Biochemist: A glutamate stands out here, the only acidic residue in a methionine-rich site on a blue (type 1) copper domain-containing protein from Pseudomonadota. Our binder is a nanobody, numbered sequentially along its chain rather than by an antibody scheme.

The target is: MTRRSWVALAATLAMGLVGGQAQARPAVVKVSLWDRGAMSMAMLERGPMMGMEAGHMPNGPMGISVSTATVPAGDVTFNVTNDSTVMEHEMVVSPVKDERTPLPYNKAAQKVDEDAAGHLGEVAELAQGQKGSLTLSMKPGRYVLYCNIAGHYALGMWTLLTVK

The starting nanobody is: QVQLQESGGGLVQAGGSLRLSCAASAAISSIFLVGWYRQAPGKERAAAAAALIGGGTLAADSVKGRFTISRDNAKNTVYLQMNSLKPEDTAVYYCAALLPVWDREKYWGQGTQVTVSS

Here is the predicted structure of the unmutated complex.
């Protein structure tokens, strides 16, 4: 509070309090990055769940769960936990024009082409049980949260977010 | 097409160890999933362990902690280290590869017998 000692007199008591009207609090989205471990092997028989084909499959081998799929425009904070016990995961944010079309995809790397998809921000690779946070200033629109570790997007490791 | 060749099966006493090998005709770094399935007598083929292209490994609950999958990119080979073997691990073990993801095709080896005596 060394800054605060002189700022408390200048900012808080006079001008700072008057000019410091509360900004709308950032929306908070709790994000779980998960997989089904051994159960995922049986589910790989169902083939790829790449893109935003009709129906998000809750029984997929891996996925991203969010506390809310709709938030107001403005600052959005993602509090991300890798709930896997077996592998790393990450969270990348990209805009979506058409929910039914897969993101631009590099088949050789087996990853989304993040430059082509539009990389708005990410929580980089989290080891098992690790946490990360990301705050973005988001405009109204549709967005996708996805894991871009090779193969994971194609296995359905994505979810949609609407910003209104 | 991917061709897969298993080796390393055999007869072992309970509590023993074996290492299975799967040599692949395509670079294992380009294979979406490579893993081991097993078929016990009178049972359907079931997944045992797998390695994903992006890293991470998967194992069935019945073998978790006992079986470890690994790869050697220089030899283009995937290994299944099987420790603390039990009679119920007796099966034909098949190497399988899923490549490419959007084709949904699986490629199978011919299998290698593992027999665990009590």
């Amino acid at each position: 509070m060394t800054r605060r000692s002189w700022v408390a007199l200048a900012a808080t008591l006079a001008m700072g309090l008057v000019g410091g009207q509360a900004q709308a609090r950032p929306a908070v989205v709790k994000v779980s990055l998960w997989d089904r471990g051994a159960m995922s092997m049986a589910m790989l028989e169902r083939g790829p769940m790449m893109g935003m084909e009709a129906g998000h499959m809750p029984n997929g081998p891996m996925g991203i769960s969010v506390s809310t799929a709709t938030v107001p425009a403005g600052d959005v904070t993602f509090n991300v936990t890798n709930d896997s016990t077996v592998m790393e995961h990450e969270m990348v944010v990209s805009p979506v024009k058409d929910e039914r079309t897969p993101l631009p995809y590099n088949k050789a790397a087996q990853k989304v082409d993040e430059d082509a998809a539009g990389h708005l921000g990410e929580v980089a690779e989290l080891a098992q049980g690790q946490k990360g946070s990301l705050t973005l200033s988001m405009k109204p629109g549709r967005y996708v949260l996805y894991c871009n570790i090779a193969g994971h997007y194609a296995l359905g490791m994505w979810t949609l977010l609407t910003v209104k | 097409q991917v061709q897969l060749q298993e080796s390393g099966g055999g007869l072992v006493q309970a509590g023993g160890s074996l290492r299975l090998s799967c040599a692949a005709s395509a670079a294992i770094s380009s294979i979406f999933l490579v893993g081991w399935y097993r078929q016990a007598p009178g049972k359907e083929r079931a997944a045992a362990a797998a390695a994903l292209i992006g890293g991470g490994t998967l194992a069935a609950d019945s073998v978790k902690g006992r079986f470890t999958i690994s790869r050697d990119n220089a030899k283009n080979t995937v290994y299944l280290q099987m420790n603390s073997l039990k009679p119920e691990d007796t099966a034909v073990y098949y190497c399988a590869a899923l490549l490419p993801v959007w084709d949904r095709e699986k490629y199978w080896g011919q299998g290698t017998q593992v027999t665990v005596s009590s």

Structural biologist: Every structure and outcome we discuss is a computed prediction, and none comes from an assay.

Biochemist: The first round changes the nanobody's phenylalanine 32 to glutamate in CDR1 and threonine 57 to isoleucine in CDR2. What happens?

Structural biologist: The modelled interface deteriorates, and no reliable pose emerges. Phe32 lies against the target's Gln110, Gly151 and Leu155, while Thr57 only grazes its Val86. Burying a charge in place of that ring is probably costly, though either substitution could be responsible.

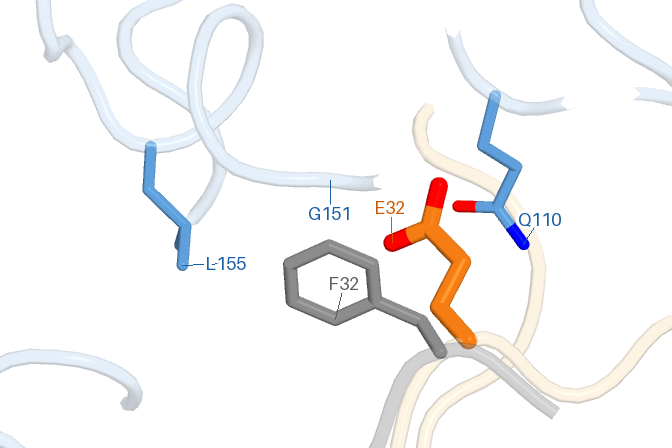
Phenylalanine 32 to glutamate, overlaid on the earlier pose near target Gln110, Gly151 and Leu155, with the old side chain gray, the new one orange and target residues blue. The close-ups each come from a single predicted structure, whose polar contacts are dashed; the text follows the consensus of the predictions, so the two can differ.

Biochemist: What about arginine 104 to serine, in CDR3?

Structural biologist: Predicted affinity is essentially unchanged. Arginine rests on the target's Gly47, whereas serine just brushes its Pro48. The nanobody's Tyr37 gains packing on target Glu45, and its Phe32 loses packing on target Gln110. The long side chain seems dispensable, but the starting sequence remains the working design.

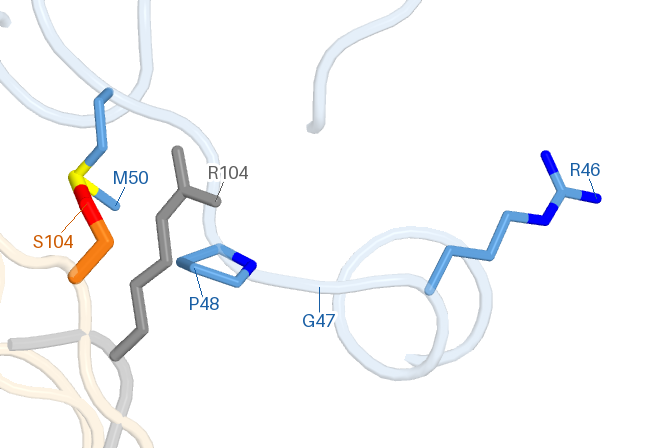
Arginine 104 to serine, beside target Arg46, Gly47, Pro48 and Met50.

Biochemist: And valine 101 to threonine, in the same loop?

Structural biologist: Predicted affinity decreases, and the placement becomes uncertain. Valine only lightly touches the target's Pro48, Gln110 and Ala154. Threonine is similar in shape, so its hydroxyl may be unwelcome in these largely nonpolar surroundings.

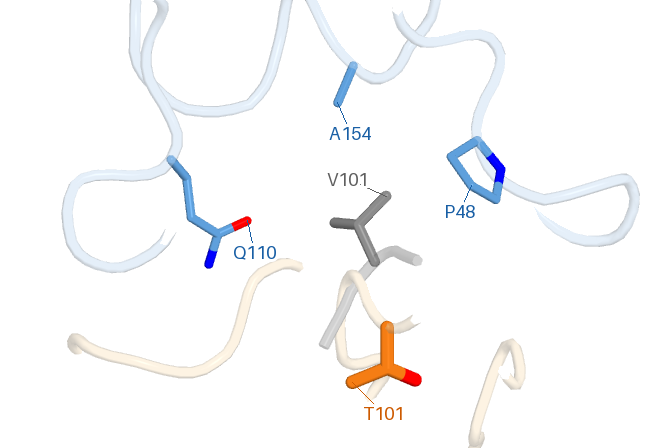
Valine 101 to threonine, overlaid on the earlier pose near target Pro48, Gln110 and Ala154.

Biochemist: In CDR2, how do isoleucine 53 to leucine and glycine 54 to asparagine fare together?

Structural biologist: The modelled interface deteriorates, leaving no trustworthy pose. Ile53 sits against the target's Gln110 and Ala150, and Gly54 makes a backbone-to-backbone hydrogen bond with that alanine. Either substitution could disturb this close approach.

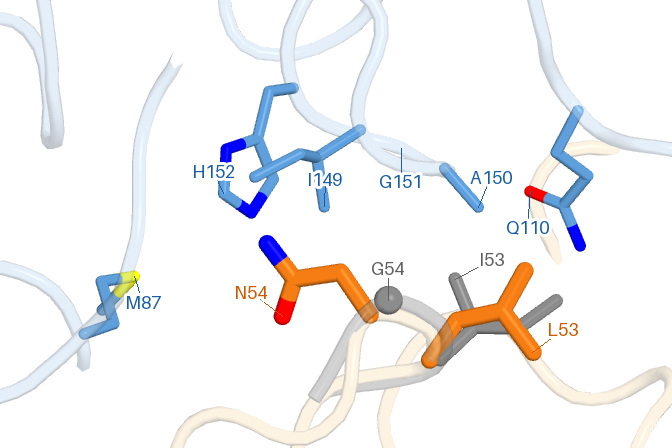
Isoleucine 53 to leucine and glycine 54 to asparagine, overlaid on the earlier pose near target Gln110 and Ile149 through His152.

Biochemist: Suppose we pair phenylalanine 32 to tyrosine with glycine 54 to tyrosine?

Structural biologist: Predicted affinity decreases, with no dependable docking. One substitution adds a hydroxyl to the ring lying on target Leu155, and the other puts a whole ring where the backbone meets target Ala150. Crowding is plausible, but their effects cannot be separated.

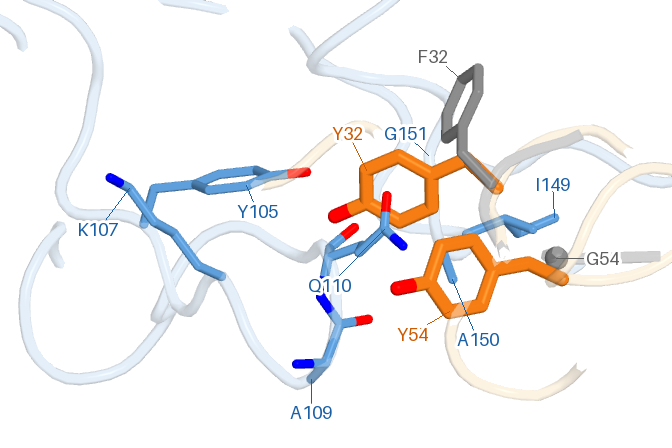
Phenylalanine 32 to tyrosine and glycine 54 to tyrosine, overlaid on the earlier pose near target Gln110, Ala150 and Gly151.

Biochemist: What does glycine 54 to aspartate do alone?

Structural biologist: The modelled interface deteriorates and the pose is doubtful. Every variant replacing this glycine fares worse, which suggests that its hydrogen bond to target Ala150 needs the close approach or backbone freedom that glycine allows.

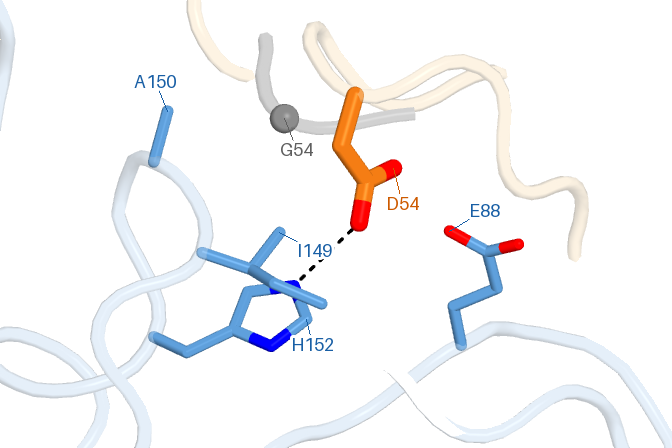
Glycine 54 to aspartate, near target Glu88, Ile149, Ala150 and His152.

Biochemist: And isoleucine 53 to leucine by itself?

Structural biologist: Predicted affinity decreases, again without a convincing pose. Leucine is just as large but branches farther from the backbone, so the fit against target Gln110 and Ala150 probably depends on shape. This substitution alone could account for the earlier result with Asn54.

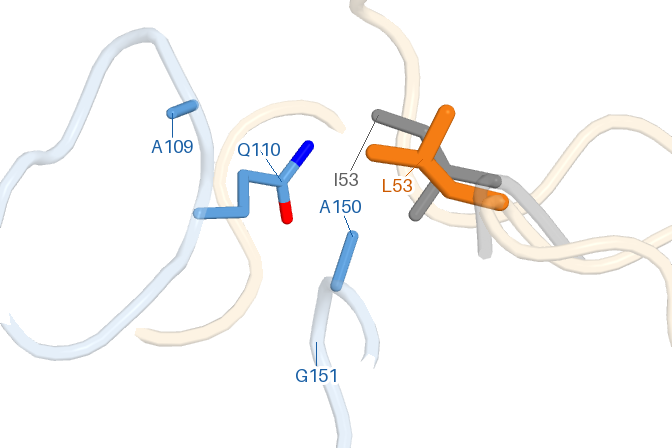
Isoleucine 53 to leucine, near target Ala109, Gln110, Ala150 and Gly151.

Biochemist: Next come leucine 33 to tryptophan in CDR1 and proline 100 to asparagine in CDR3. What follows?

Structural biologist: The modelled interface improves, and this becomes the working design. Tryptophan packs on target Leu44 as leucine does, but offers a broader surface. Asn100 grazes target Gln110, where proline has no stable contact. The nanobody's Leu99 also gains a backbone hydrogen bond to that glutamine, and its Phe32 reaches target Ala154. Removing proline may free the loop, though neither substitution can claim the credit alone.

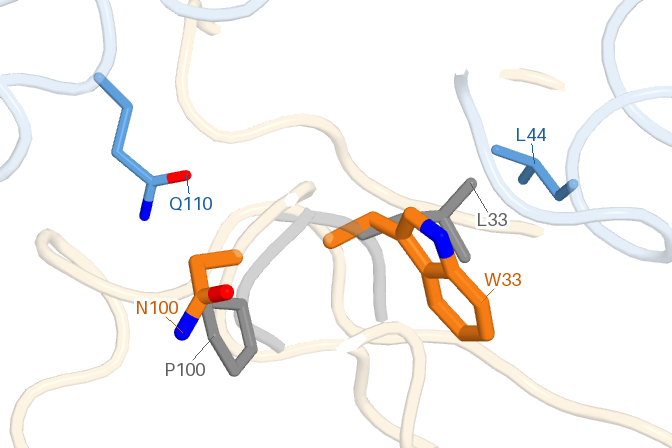
Leucine 33 to tryptophan and proline 100 to asparagine, with target Leu44 and Gln110.

Biochemist: From there, what about lysine 106 to alanine in CDR3?

Structural biologist: Predicted affinity decreases sharply, and no credible pose remains. Lys106 only skims the target's Leu44 and Glu45 in the working design, which hardly explains so large a loss. It does form a salt bridge with Glu45 in the starting design, so charge attraction may still matter.

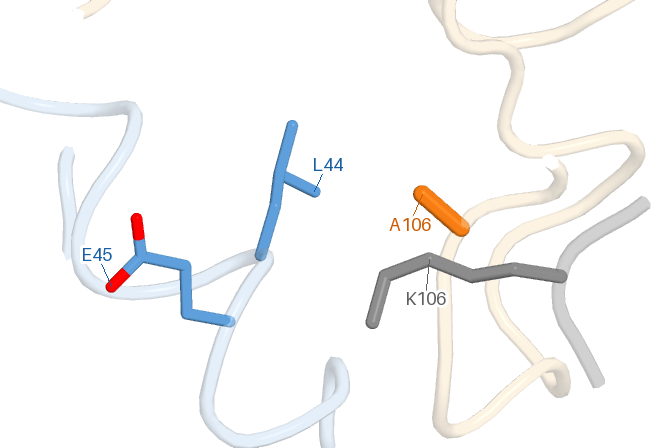
Lysine 106 to alanine, beside target Leu44 and Glu45.

Biochemist: How does leucine 52 to arginine, in CDR2, turn out?

Structural biologist: The modelled interface deteriorates badly, with no reliable placement. Leucine makes light contact with the target's Met62 and Leu155. Arginine would bring a charge into that greasy neighborhood, probably without a partner to make up for the water it sheds.

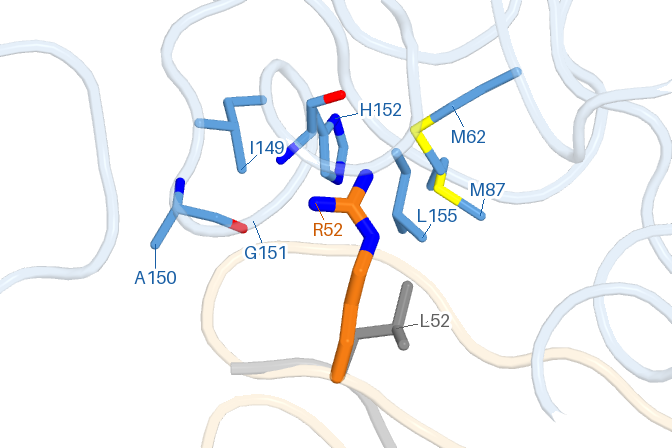
Leucine 52 to arginine, overlaid on the earlier pose near target Met62, Met87, His152 and Leu155.

Biochemist: In CDR3, what comes of leucine 98 to lysine with tryptophan 102 to phenylalanine?

Structural biologist: Predicted affinity increases, and both pass into the working design. Leu98 packs on target Pro48, whereas lysine hydrogen-bonds to the backbone of target Arg46. Phe102 keeps tryptophan's contacts with the target's Met50, Tyr105 and Lys107 and adds Pro48. The nanobody's Asn100 gains a hydrogen bond to the backbone of that Lys107, although its Phe32 leaves target Ala154. The loop seems better seated, through either substitution or both.

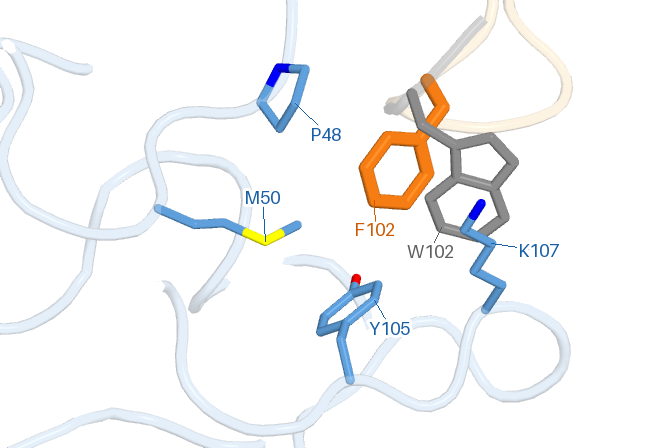
Tryptophan 102 to phenylalanine, among target Pro48, Met50, Tyr105 and Lys107.

Biochemist: And leucine 52 to tyrosine?

Structural biologist: The modelled interface improves, so tyrosine joins the working design. Leucine by now packs on target Leu155, and tyrosine keeps that contact while hydrogen-bonding to the backbone of target Met43. Unlike arginine, it offers a polar tip on an uncharged ring, which likely suits this nonpolar spot.

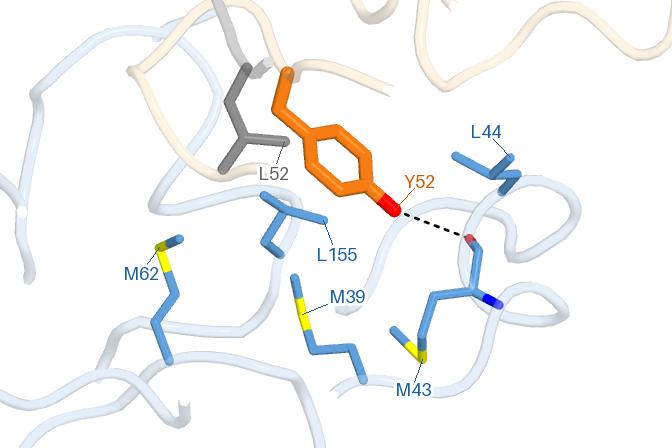
Leucine 52 to tyrosine, among target Met39, Met43, Leu44, Met62 and Leu155.

Biochemist: What if alanine 50 to leucine, in CDR2, accompanies lysine 106 to alanine?

Structural biologist: Predicted affinity decreases steeply, and the nanobody shifts. Ala50 nestles against target Leu44, but leucine meets target Met41 instead, and Ala106 cannot keep lysine's salt bridge to target Glu45. The nanobody's Trp33 and Gly54 lose their hydrogen bonds to target Leu44 and Ala150, and its Tyr52 leaves target Leu155. A new backbone hydrogen bond from its Val101 to target Gln110 apparently cannot compensate.

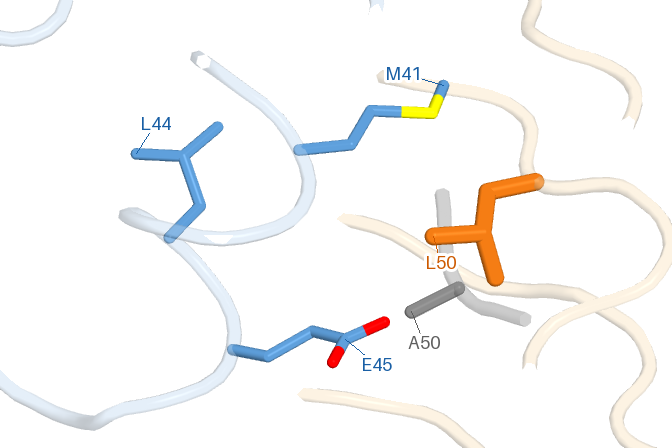
Alanine 50 to leucine, near target Met41, Leu44 and Glu45.

Biochemist: How about valine 101 to tryptophan with phenylalanine 102 to aspartate?

Structural biologist: The modelled interface deteriorates severely, and the pose cannot be trusted. Val101 now fits against the target's Pro48 and Ala154, where tryptophan may be too bulky. Aspartate removes the ring lying among its Pro48, Met50, Tyr105 and Lys107. Either could do the damage.

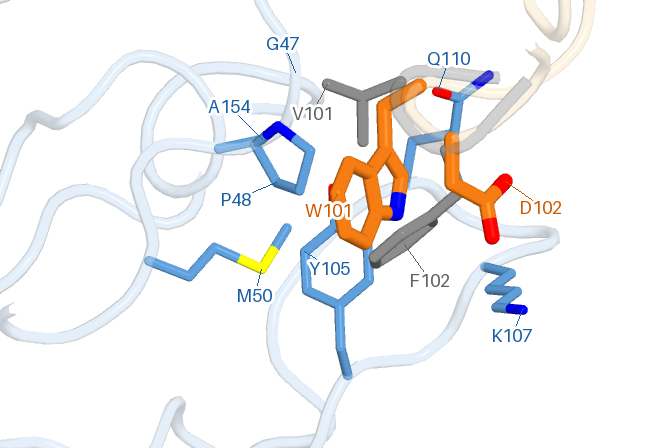
Valine 101 to tryptophan and phenylalanine 102 to aspartate, overlaid on the earlier pose near target Pro48, Met50, Tyr105, Lys107 and Ala154.

Biochemist: And alanine 50 to leucine on its own?

Structural biologist: Predicted affinity decreases greatly even with Lys106 intact. Leucine again trades target Leu44 for Met41, and the pose moves. The nanobody's Ser30, Trp33 and Tyr52 lose their respective holds on target Gln110, Leu44 and Leu155, despite fresh packing on target Gly37, Glu45 and Met87. The space beside Leu44 appears too tight for the larger side chain.

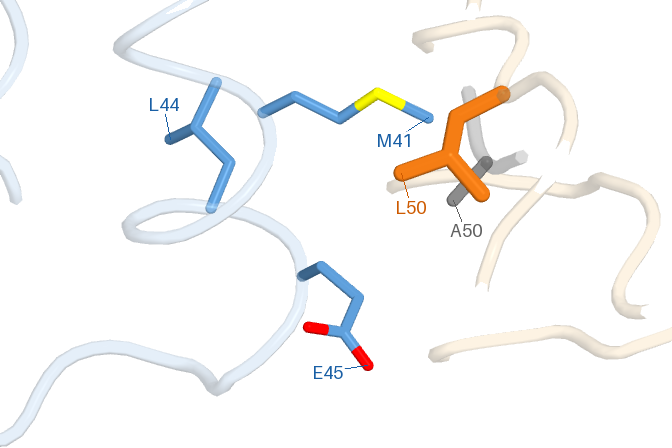
Alanine 50 to leucine as a single substitution, near target Met41, Leu44 and Glu45.

Biochemist: Which design comes out best overall?

Structural biologist: The working design carrying Trp33, Tyr52, Lys98, Asn100 and Phe102. Its modelled interface is confident and greatly improved over the start.

Its sequence is: QVQLQESGGGLVQAGGSLRLSCAASAAISSIFWVGWYRQAPGKERAAAAAAYIGGGTLAADSVKGRFTISRDNAKNTVYLQMNSLKPEDTAVYYCAAKLNVFDREKYWGQGTQVTVSS

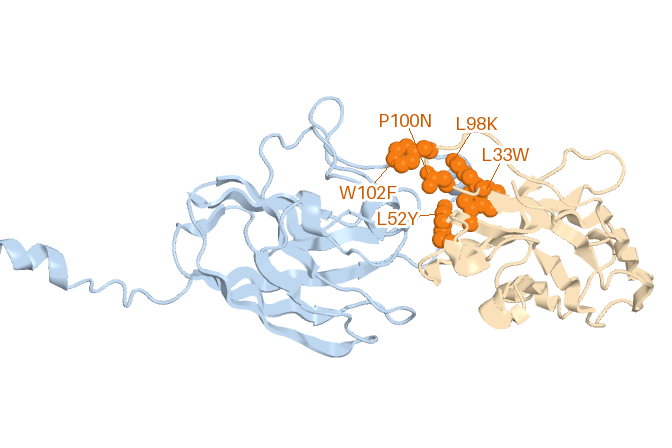
The whole final complex, with the target pale blue, the nanobody pale orange and the side chains that differ from the start as orange spheres.

Biochemist: So what does this target want from a binder?

Structural biologist: The predictions favor snug nonpolar packing, edged with hydrogen bonds to the target's backbone. Around target Leu44, that means the nanobody's Trp33, Tyr37, Leu58 and a small Ala50. Around target Gln110, Ala150 and Leu155, it means Phe32, an uncharged ring with a polar tip at 52, isoleucine's branching at 53 and glycine at 54.

In CDR3, they favor a compact nonpolar residue at 101 and an aromatic at 102 against target Pro48. Lys98 and Asn100 reach the target's backbone, and Lys106 pairs with its Glu45, while position 104 seems tolerant. They disfavor bulk at 50, a side chain at 54, charge in the nonpolar contacts and loss of Lys106. Even the mild swaps to leucine at 53 and threonine at 101 lower predicted affinity.